Engineer: The target is a Dabb family protein from Vibrio, possibly a single domain: MKFKASAEPSEIEKLKGLFASMPDKVDGVLSVEWGENDSPEGKNQGYSHSVLMTFSDEKGRQNYLPHSEHEVLKKVFRPLLEDIVVFDYTI

The starting design is an 88-residue minibinder: GLVMRTVRIRIRTRGLSVRLILAGDYSEDEDDYVDIEVEVEEEDGDVVLVIRVISSNPERARAMARSLKDLIANAFRRQGIEVFAELQ

Predicted structure:
């Protein structure tokens, strides 16, 4: 799933900005990378967007999960995304 | 019947905590069955993500698996992390 068919480009840009702001707002968040599938043919029927967040350590990730800024972020992205897959790992 | 496509992503890192979020066409409005299973393995000190895309539509399974491989591998590479990714 990409964004819902009703998601406007300006709403998507707002979401990107919120993700990008997390390292400044939440101790323990080191970086946020937004990636997009750029297939020139538009025939991909799979995943089109990725967000990779990195944390200072596992405690940093655990502090982020209940953080108020993460709650604000979730309120913005839940209406825009129909389905997502989340992987939480120490690698 | 159902088909399965497997992506293996071997990640060369040491103790990095991450959250990876993927968004894509995972619509239940289509007739196709689709499911994603993820398993984490360790090989010679590297982390291996084994991602299985299960679908009633072989073309969709391949497209989803390829997009997962490319998106995930590129996300880690942009962070300077060496990865080896294969669609099986």
């Amino acid at each position: 799933m990409k964004f819902k068919a009703s998601a406007e480009p300006s709403e998507i840009e707002k979401l990107k900005g919120l993700f990008a702001s997390m390292p400044d707002k939440v101790d323990g968040v080191l970086s946020v990378e937004w990636g997009e599938n750029d297939s020139p043919e538009g025939k991909n029927q799979g995943y089109s967007h990725s967000v990779l967040m990195t944390f200072s350590d596992e405690k940093g990730r655990q502090n982020y999960l209940p953080h108020s800024e993460h709650e604000v972020l979730k309120k913005v992205f839940r209406p825009l995304l129909e389905d997502i897959v989340v992987f939480d790992y120490t690698i | 019947g159902l088909v399965m496509r497997t992506v293996r992503i071997r990640i060369r890192t040491r103790g990095l905590s991450v959250r990876l979020i993927l968004a894509g066409d995972y619509s239940e409005d289509e007739d196709d069955y689709v499911d994603i299973e993820v398993e984490v393995e360790e090989e010679d000190g590297d982390v291996v993500l084994v991602i299985r895309v299960i679908s009633s539509n072989p073309e969709r399974a391949r497209a989803m698996a390829r997009s997962l491989k490319d998106l995930i591998a590129n996300a880690f590479r942009r962070q300077g992390i060496e990865v080896f990714a294969e669609l099986q």

How does it sit?

Analyst: Its second strand runs between two target strands, making backbone hydrogen bonds to both, while its helix lies across the target's Tyr47 and Leu52. Nothing here has been made or assayed; structures and outcomes are all computed.

Engineer: I'll name replacements on the binder and their contacts on the target. Take arginine 19 to phenylalanine and arginine 78 to histidine. These arginines, on strand and helix, form salt bridges with Asp88 and Glu33 respectively. Would ordering this mutant give me a better binder?

Analyst: No, a far worse one is predicted, with no reliable pose. Losing both charge pairings probably hurts.

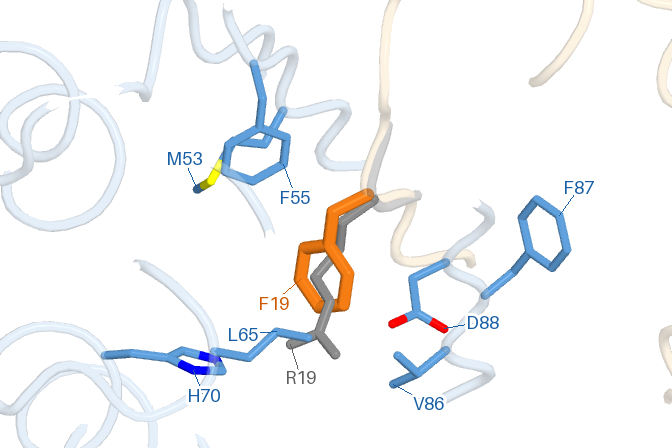
Arginine 19 to phenylalanine near the target's Met53, Phe55 and Asp88, with the old side chain gray, the new orange and target residues blue. Dashes in these pictures mark polar contacts in a single prediction; some don't hold up in repeat predictions, and the text doesn't count them.

Engineer: Helix residue Leu71 rests on Glu36, Asn37 and Tyr47 through Ser50. Determine whether binding rises after leucine 71 to threonine.

Analyst: No, predicted binding falls, and the placement becomes uncertain. Threonine is likely too short and polar to cover that patch.

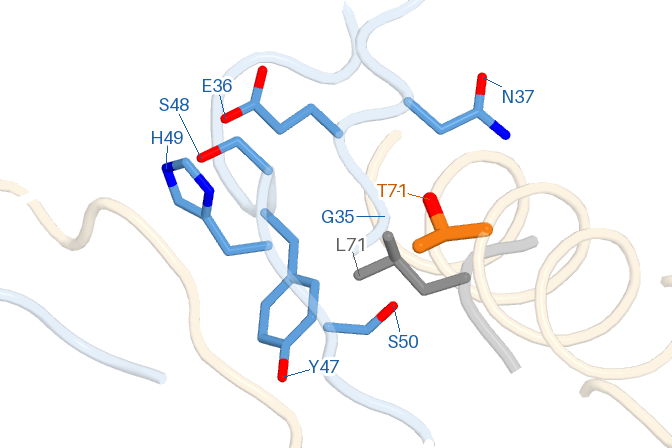
Leucine 71 to threonine, with the target's Glu36 and Tyr47.

Engineer: Leu20 touches Leu52 and Phe87; Gln79 hydrogen-bonds to Ser31. Would leucine 20 to tyrosine with glutamine 79 to isoleucine outcompete the best design so far?

Analyst: No, it is expected to lose. Tyr20 adds a hydrogen bond to Ser50, while Ile79 trades its bond for contact with Glu33 and Leu52. Crowding or the lost bond could be responsible.

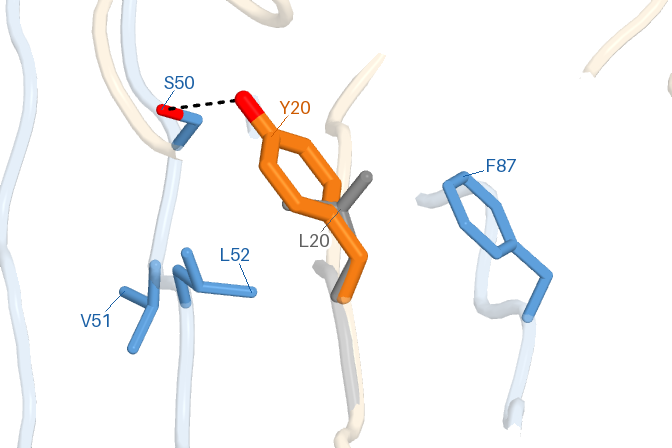
Leucine 20 to tyrosine, with the target's Ser50, Leu52 and Phe87.

Engineer: Ile21 nestles against Phe19, Val51 and Val86, and Val40 against Tyr89. Isoleucine 21 to alanine with valine 40 to isoleucine would impair recognition. True?

Analyst: True, severely, in the prediction, and no dependable pose emerges. Alanine may leave a hydrophobic cavity, though Ile40 could contribute.

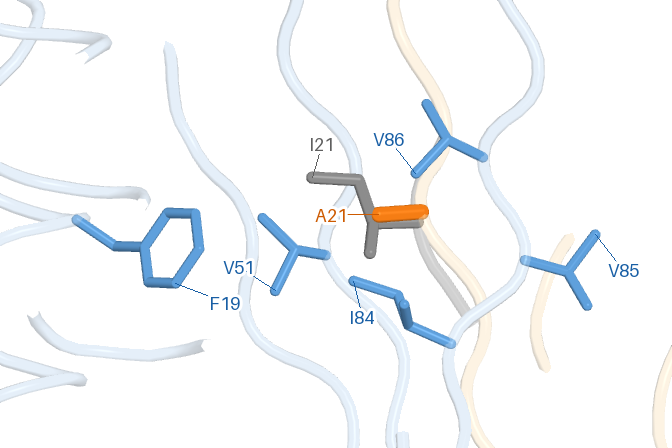
Isoleucine 21 to alanine, with the target's Phe19, Val51 and Val86.

Engineer: Helix residue Met64 touches Gly46 and Tyr47; loop residue Ile81 has no lasting contact. Should I order methionine 64 to asparagine with isoleucine 81 to phenylalanine?

Analyst: Yes, a better binder is predicted, and both carry forward. Asn64 hydrogen-bonds to Tyr47's backbone and Phe81 reaches Ile91. Either could help.

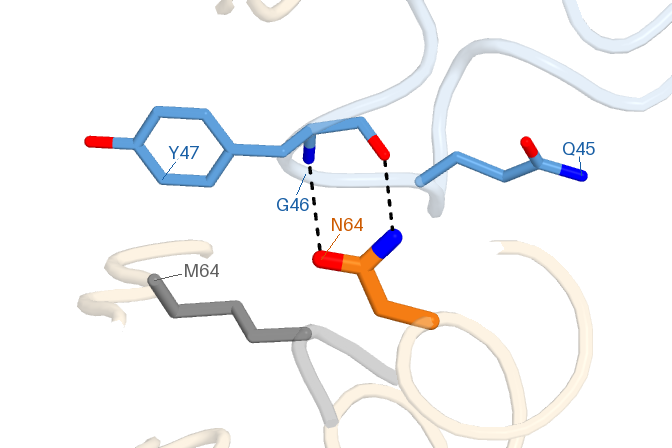
Methionine 64 to asparagine, with the target's Gly46 and Tyr47.

Engineer: Gly24 now makes backbone bonds with Met1 and Phe3; Val47 touches Tyr89 and Ile91. Does binding rise after glycine 24 to tyrosine and valine 47 to tryptophan?

Analyst: No, computed binding falls sharply. Tyr24 exchanges those bonds for contact with Val85, and Trp47 gains no partners. The rings may distort the fit.

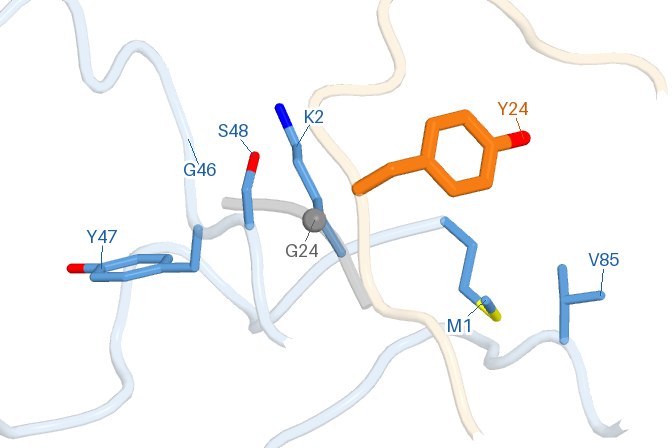
Glycine 24 to tyrosine, with the target's Met1 and Val85.

Engineer: Strand residue Val18 lies against Leu52 and Ile91. Would valine 18 to isoleucine win the competition?

Analyst: Plausibly not; the models look evenly matched. Ile18 adds packing on Tyr89 while the binder's Leu20 loses its packing on Phe87, perhaps an even trade.

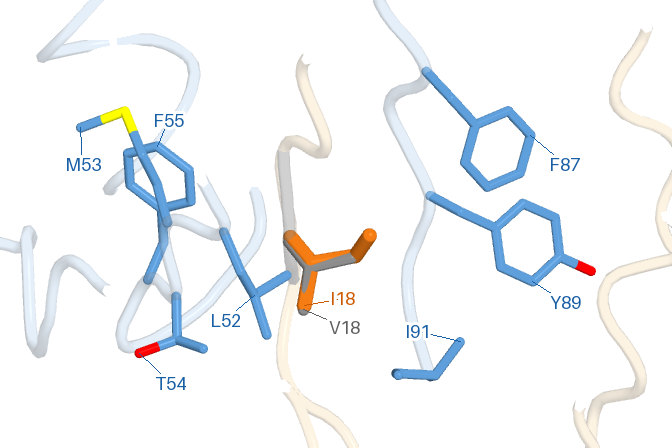
Valine 18 to isoleucine, with the target's Leu52, Tyr89 and Ile91.

Engineer: Leu20 touches Leu52 and Phe87; Ala23 touches Met1 and bonds to the Ser48 and His49 backbone. Leucine 20 to methionine with alanine 23 to leucine would impair recognition. True?

Analyst: True, predicted recognition suffers badly. Met20 keeps its partners and Leu23 adds Trp34, so these contacts don't explain it.

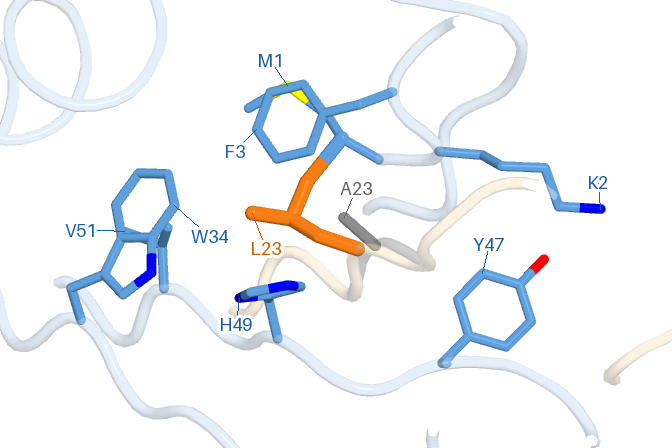
Alanine 23 to leucine, with the target's Met1, Trp34 and His49.

Engineer: Ile11 touches Ile91; Leu71 covers Gly35, Glu36 and Ser48 through Ser50. Would isoleucine 11 to valine with leucine 71 to tyrosine give me a better binder?

Analyst: No, a much worse one is expected. Val11 keeps its contact and Tyr71 bonds to Tyr47's backbone, but the ring may be too bulky there.

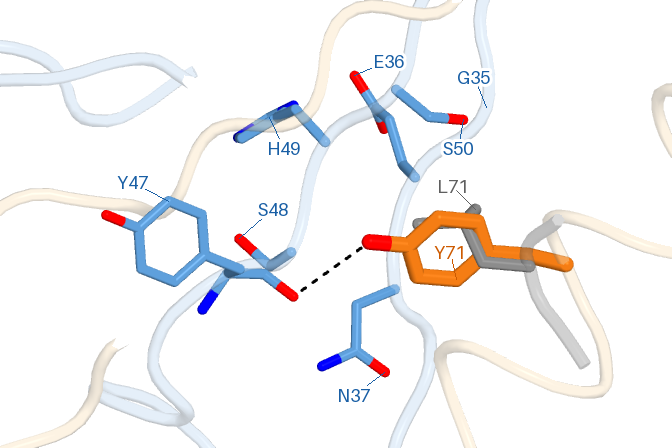
Leucine 71 to tyrosine, with the target's Glu36, Tyr47 and His49.

Engineer: Loop residue Thr13 only grazes Ile91. Determine whether binding rises after threonine 13 to valine.

Analyst: No, modelled binding falls. Val13 makes no lasting contact, and the binder's Arg14 and Gly15 lose their backbone bonds to Ile91. The hydroxyl may help shape this loop.

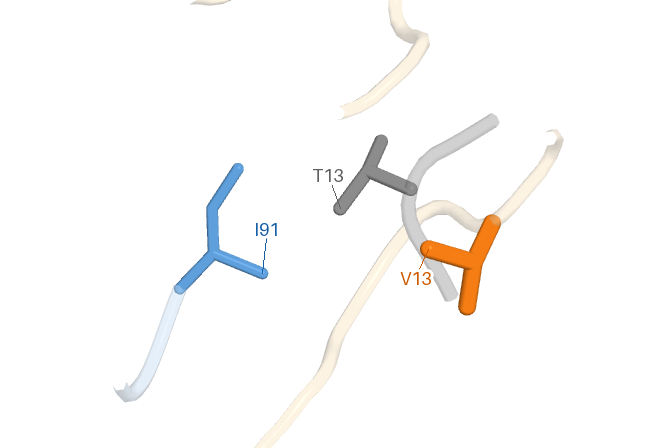
Threonine 13 to valine, with the target's Ile91.

Engineer: Val40 touches Phe87 and Tyr89; Val47 touches Tyr89 and Ile91. Would valine 40 to leucine with valine 47 to methionine outcompete the best design so far?

Analyst: No, it is predicted to lose heavily. Leu40 drops Phe87, while Met47 keeps its partners. Compact, beta-branched valines may suit these strands better.

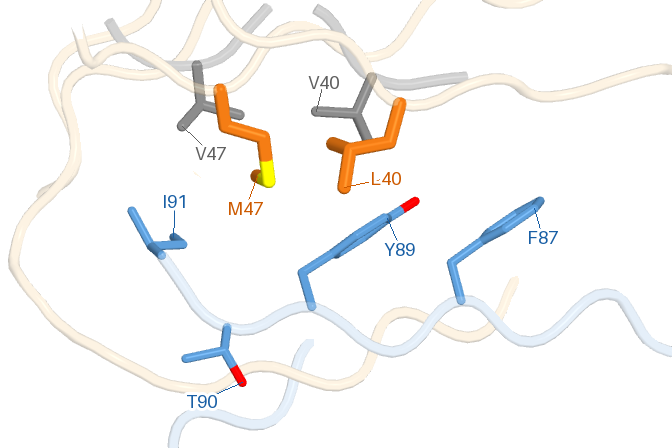
Valine 40 to leucine and valine 47 to methionine, with the target's Phe87, Tyr89 and Ile91.

Engineer: Ile11 touches Ile91; loop residue Tyr26 contacts Phe3, Lys4 and Ala5. Isoleucine 11 to valine with tyrosine 26 to arginine would impair recognition. True?

Analyst: Not true; predicted recognition stays steady. Val11 retains Ile91, and Arg26 merely brushes Glu82 and Asp83. Val11 seems tolerated, implicating Tyr71 in the earlier loss.

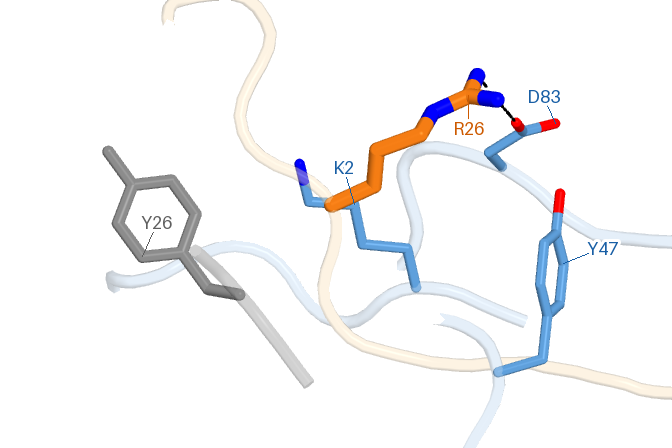
Tyrosine 26 to arginine, the old binder overlaid on the new pose, with the target's Lys2 and Asp83.

Engineer: Arg19 pairs with Asp88 and lies along Met53, Phe55 and Val86; Ala75 touches Leu52. Is arginine 19 to lysine with alanine 75 to serine worth ordering?

Analyst: No, a worse binder is predicted. Lys19 keeps the salt bridge but loses Val86; Ser75 swaps Leu52 for bonds to Glu33 and Ser50. The new bonds apparently don't repay the lost packing.

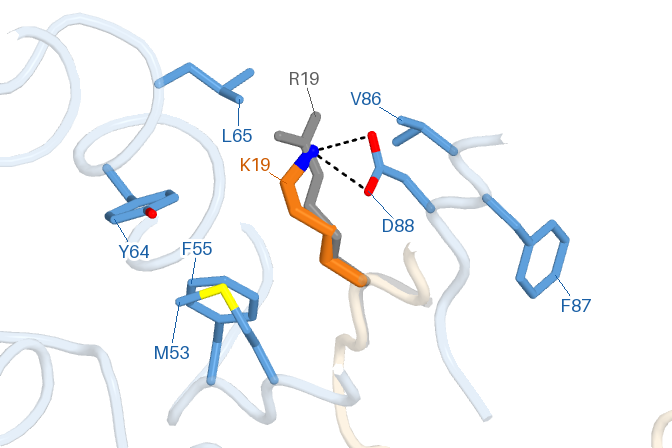
Arginine 19 to lysine, with the target's Met53, Val86 and Asp88.

Engineer: Phe81 rests on Ile91. Does binding rise after phenylalanine 81 to leucine?

Analyst: No, computed binding falls. Leu81 scarcely reaches Ile91, suggesting that the ring's reach matters.

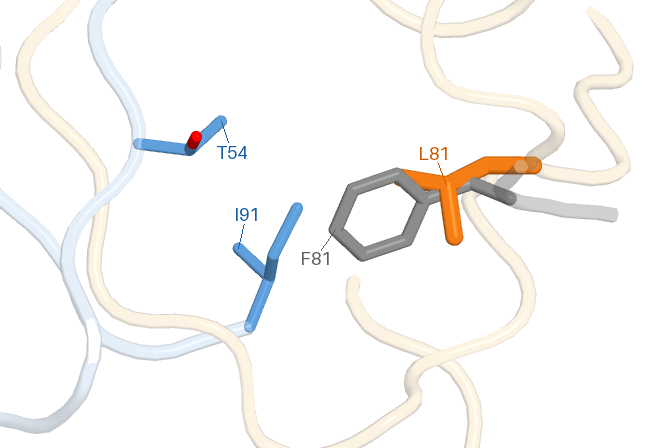
Phenylalanine 81 to leucine, with the target's Thr54 and Ile91.

Engineer: Ile21 contacts Met1, Phe19, Val51 and Val86; Leu49 contacts Phe87. Would isoleucine 21 to arginine with leucine 49 to methionine come out ahead?

Analyst: No, it is expected to lose. Met49 keeps Phe87. Arg21 bonds to His70 but stops packing on both valines, and its charge probably suits this greasy site poorly.

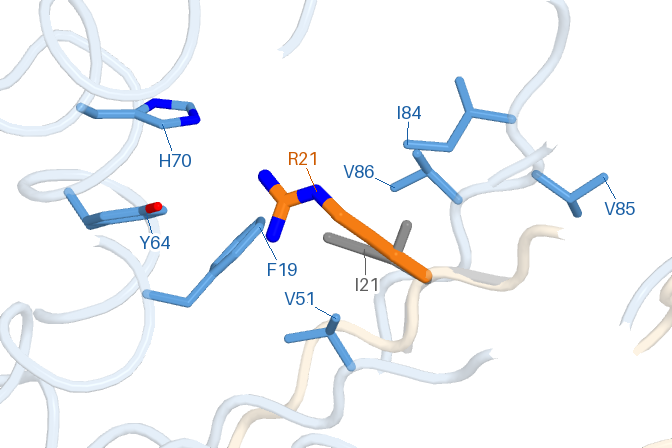
Isoleucine 21 to arginine, with the target's Phe19, Val51 and His70.

Engineer: Leu22 touches Ser50 and makes backbone bonds with Met1 and Val85; Ile36 touches Tyr47. Leucine 22 to phenylalanine with isoleucine 36 to valine would impair recognition. True?

Analyst: Not true; predicted recognition improves, and both carry forward. Phe22 packs against Val85, Val36 loses target contact, and the binder's Asp25 gains a salt bridge with Lys2. The smaller valine might make room for the ring.

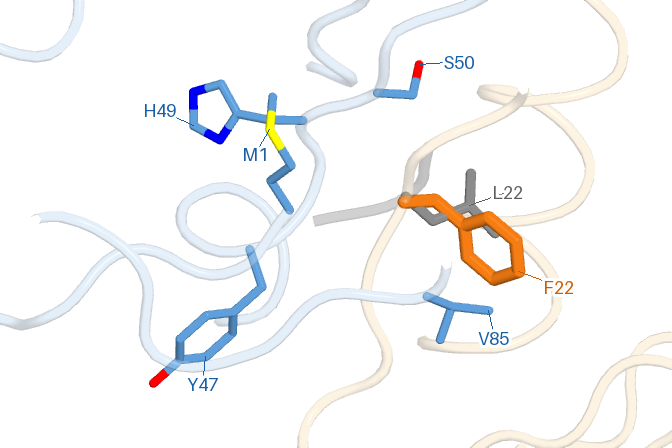
Leucine 22 to phenylalanine, with the target's Tyr47, Ser50 and Val85.

Engineer: Ala23 now touches Met1, Lys2 and Asp83; Leu71 covers Gly35 through Asn37, His49 and Ser50. Would alanine 23 to methionine with leucine 71 to tyrosine give me a better binder?

Analyst: No, a far worse one is modelled. Met23 reaches Trp34 and Leu81, and Tyr71 adds bonds to the target's backbone, but the Lys2 salt bridge disappears. Extra bulk at either position may displace the binder.

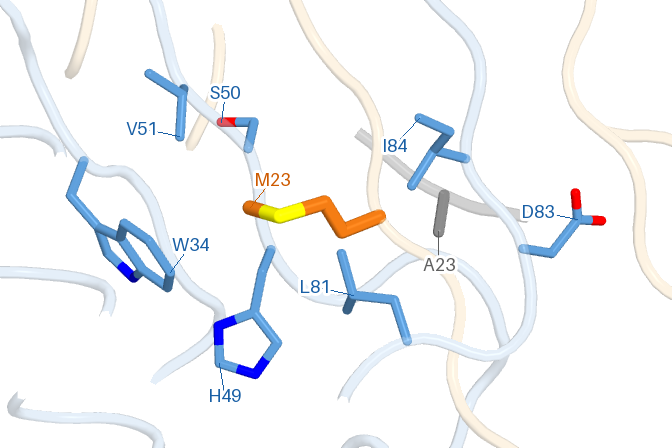
Alanine 23 to methionine, with the target's Trp34, His49 and Leu81.

Engineer: Leu16 makes a backbone bond with Ile91; Asn64 currently has no stable contact. Determine whether binding rises after leucine 16 to asparagine and asparagine 64 to aspartate.

Analyst: No, predicted binding drops steeply. Asn16 adds a bond to Phe55's backbone and Asp64 finds no partner. The Lys2 salt bridge is lost again, but the cause is unclear.

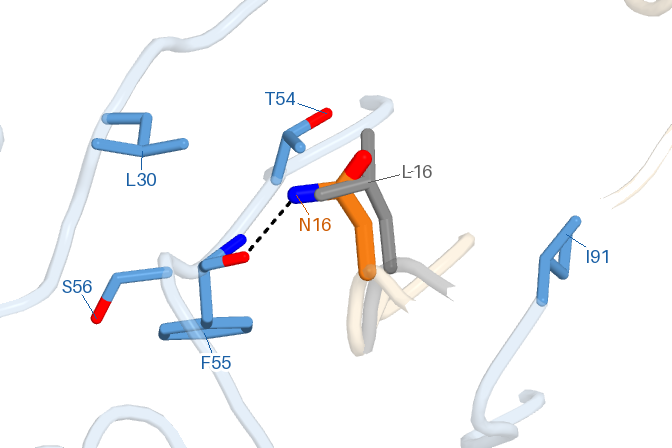
Leucine 16 to asparagine, with the target's Thr54, Phe55 and Ile91.

Engineer: Gly24 now just skims Lys2. Would glycine 24 to arginine outcompete the best design so far?

Analyst: Yes, the prediction says it would, so it stays. Arg24 forms a salt bridge and a backbone bond with Asp83 and lies along Ile84 and Val85. That likely anchors the end of the strand.

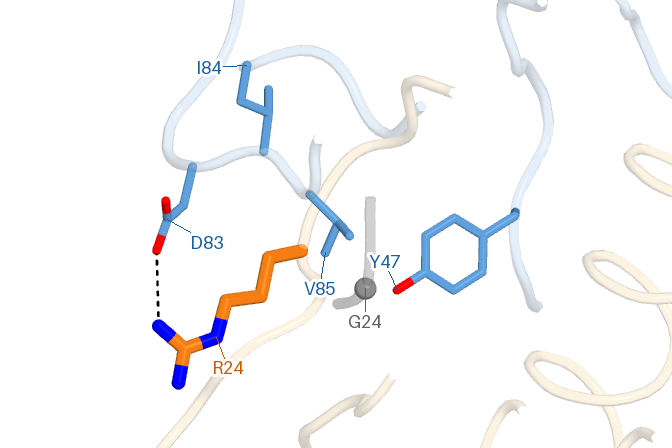
Glycine 24 to arginine, the old binder overlaid on the new pose, with the target's Asp83, Ile84 and Val85.

Engineer: Which design is best overall?

Analyst: That mutant, carrying Phe22, Arg24, Val36, Asn64 and Phe81. It is predicted to bind far better than the start, with a confidently modelled interface: GLVMRTVRIRIRTRGLSVRLIFARDYSEDEDDYVDVEVEVEEEDGDVVLVIRVISSNPERARANARSLKDLIANAFRRQGFEVFAELQ

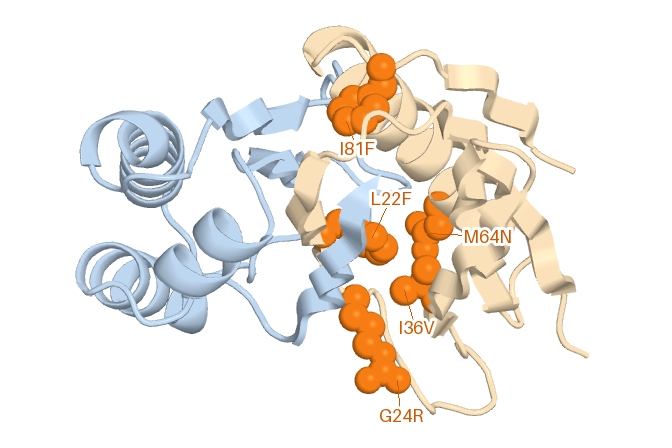
The final complex, target pale blue and binder pale orange, with changed side chains as orange spheres.

Engineer: What does this target want from a binder?

Analyst: The predictions favor a central strand backbone-bonded on both sides, with the binder's Arg19 and Arg24 meeting the target's Asp88 and Asp83, and its helical Arg78 meeting Glu33. Hydrophobic packing comes from the binder's Ile21, Leu71 and Phe81, with Phe22 favored alongside Val36. Keep Thr13 in the loop, and avoid shortening Phe81 or making position 71 smaller or bulkier. More tentatively, since these came in pairs, avoid enlarging Ala23, Val40 or Val47, or putting a tiny or charged side chain at 21.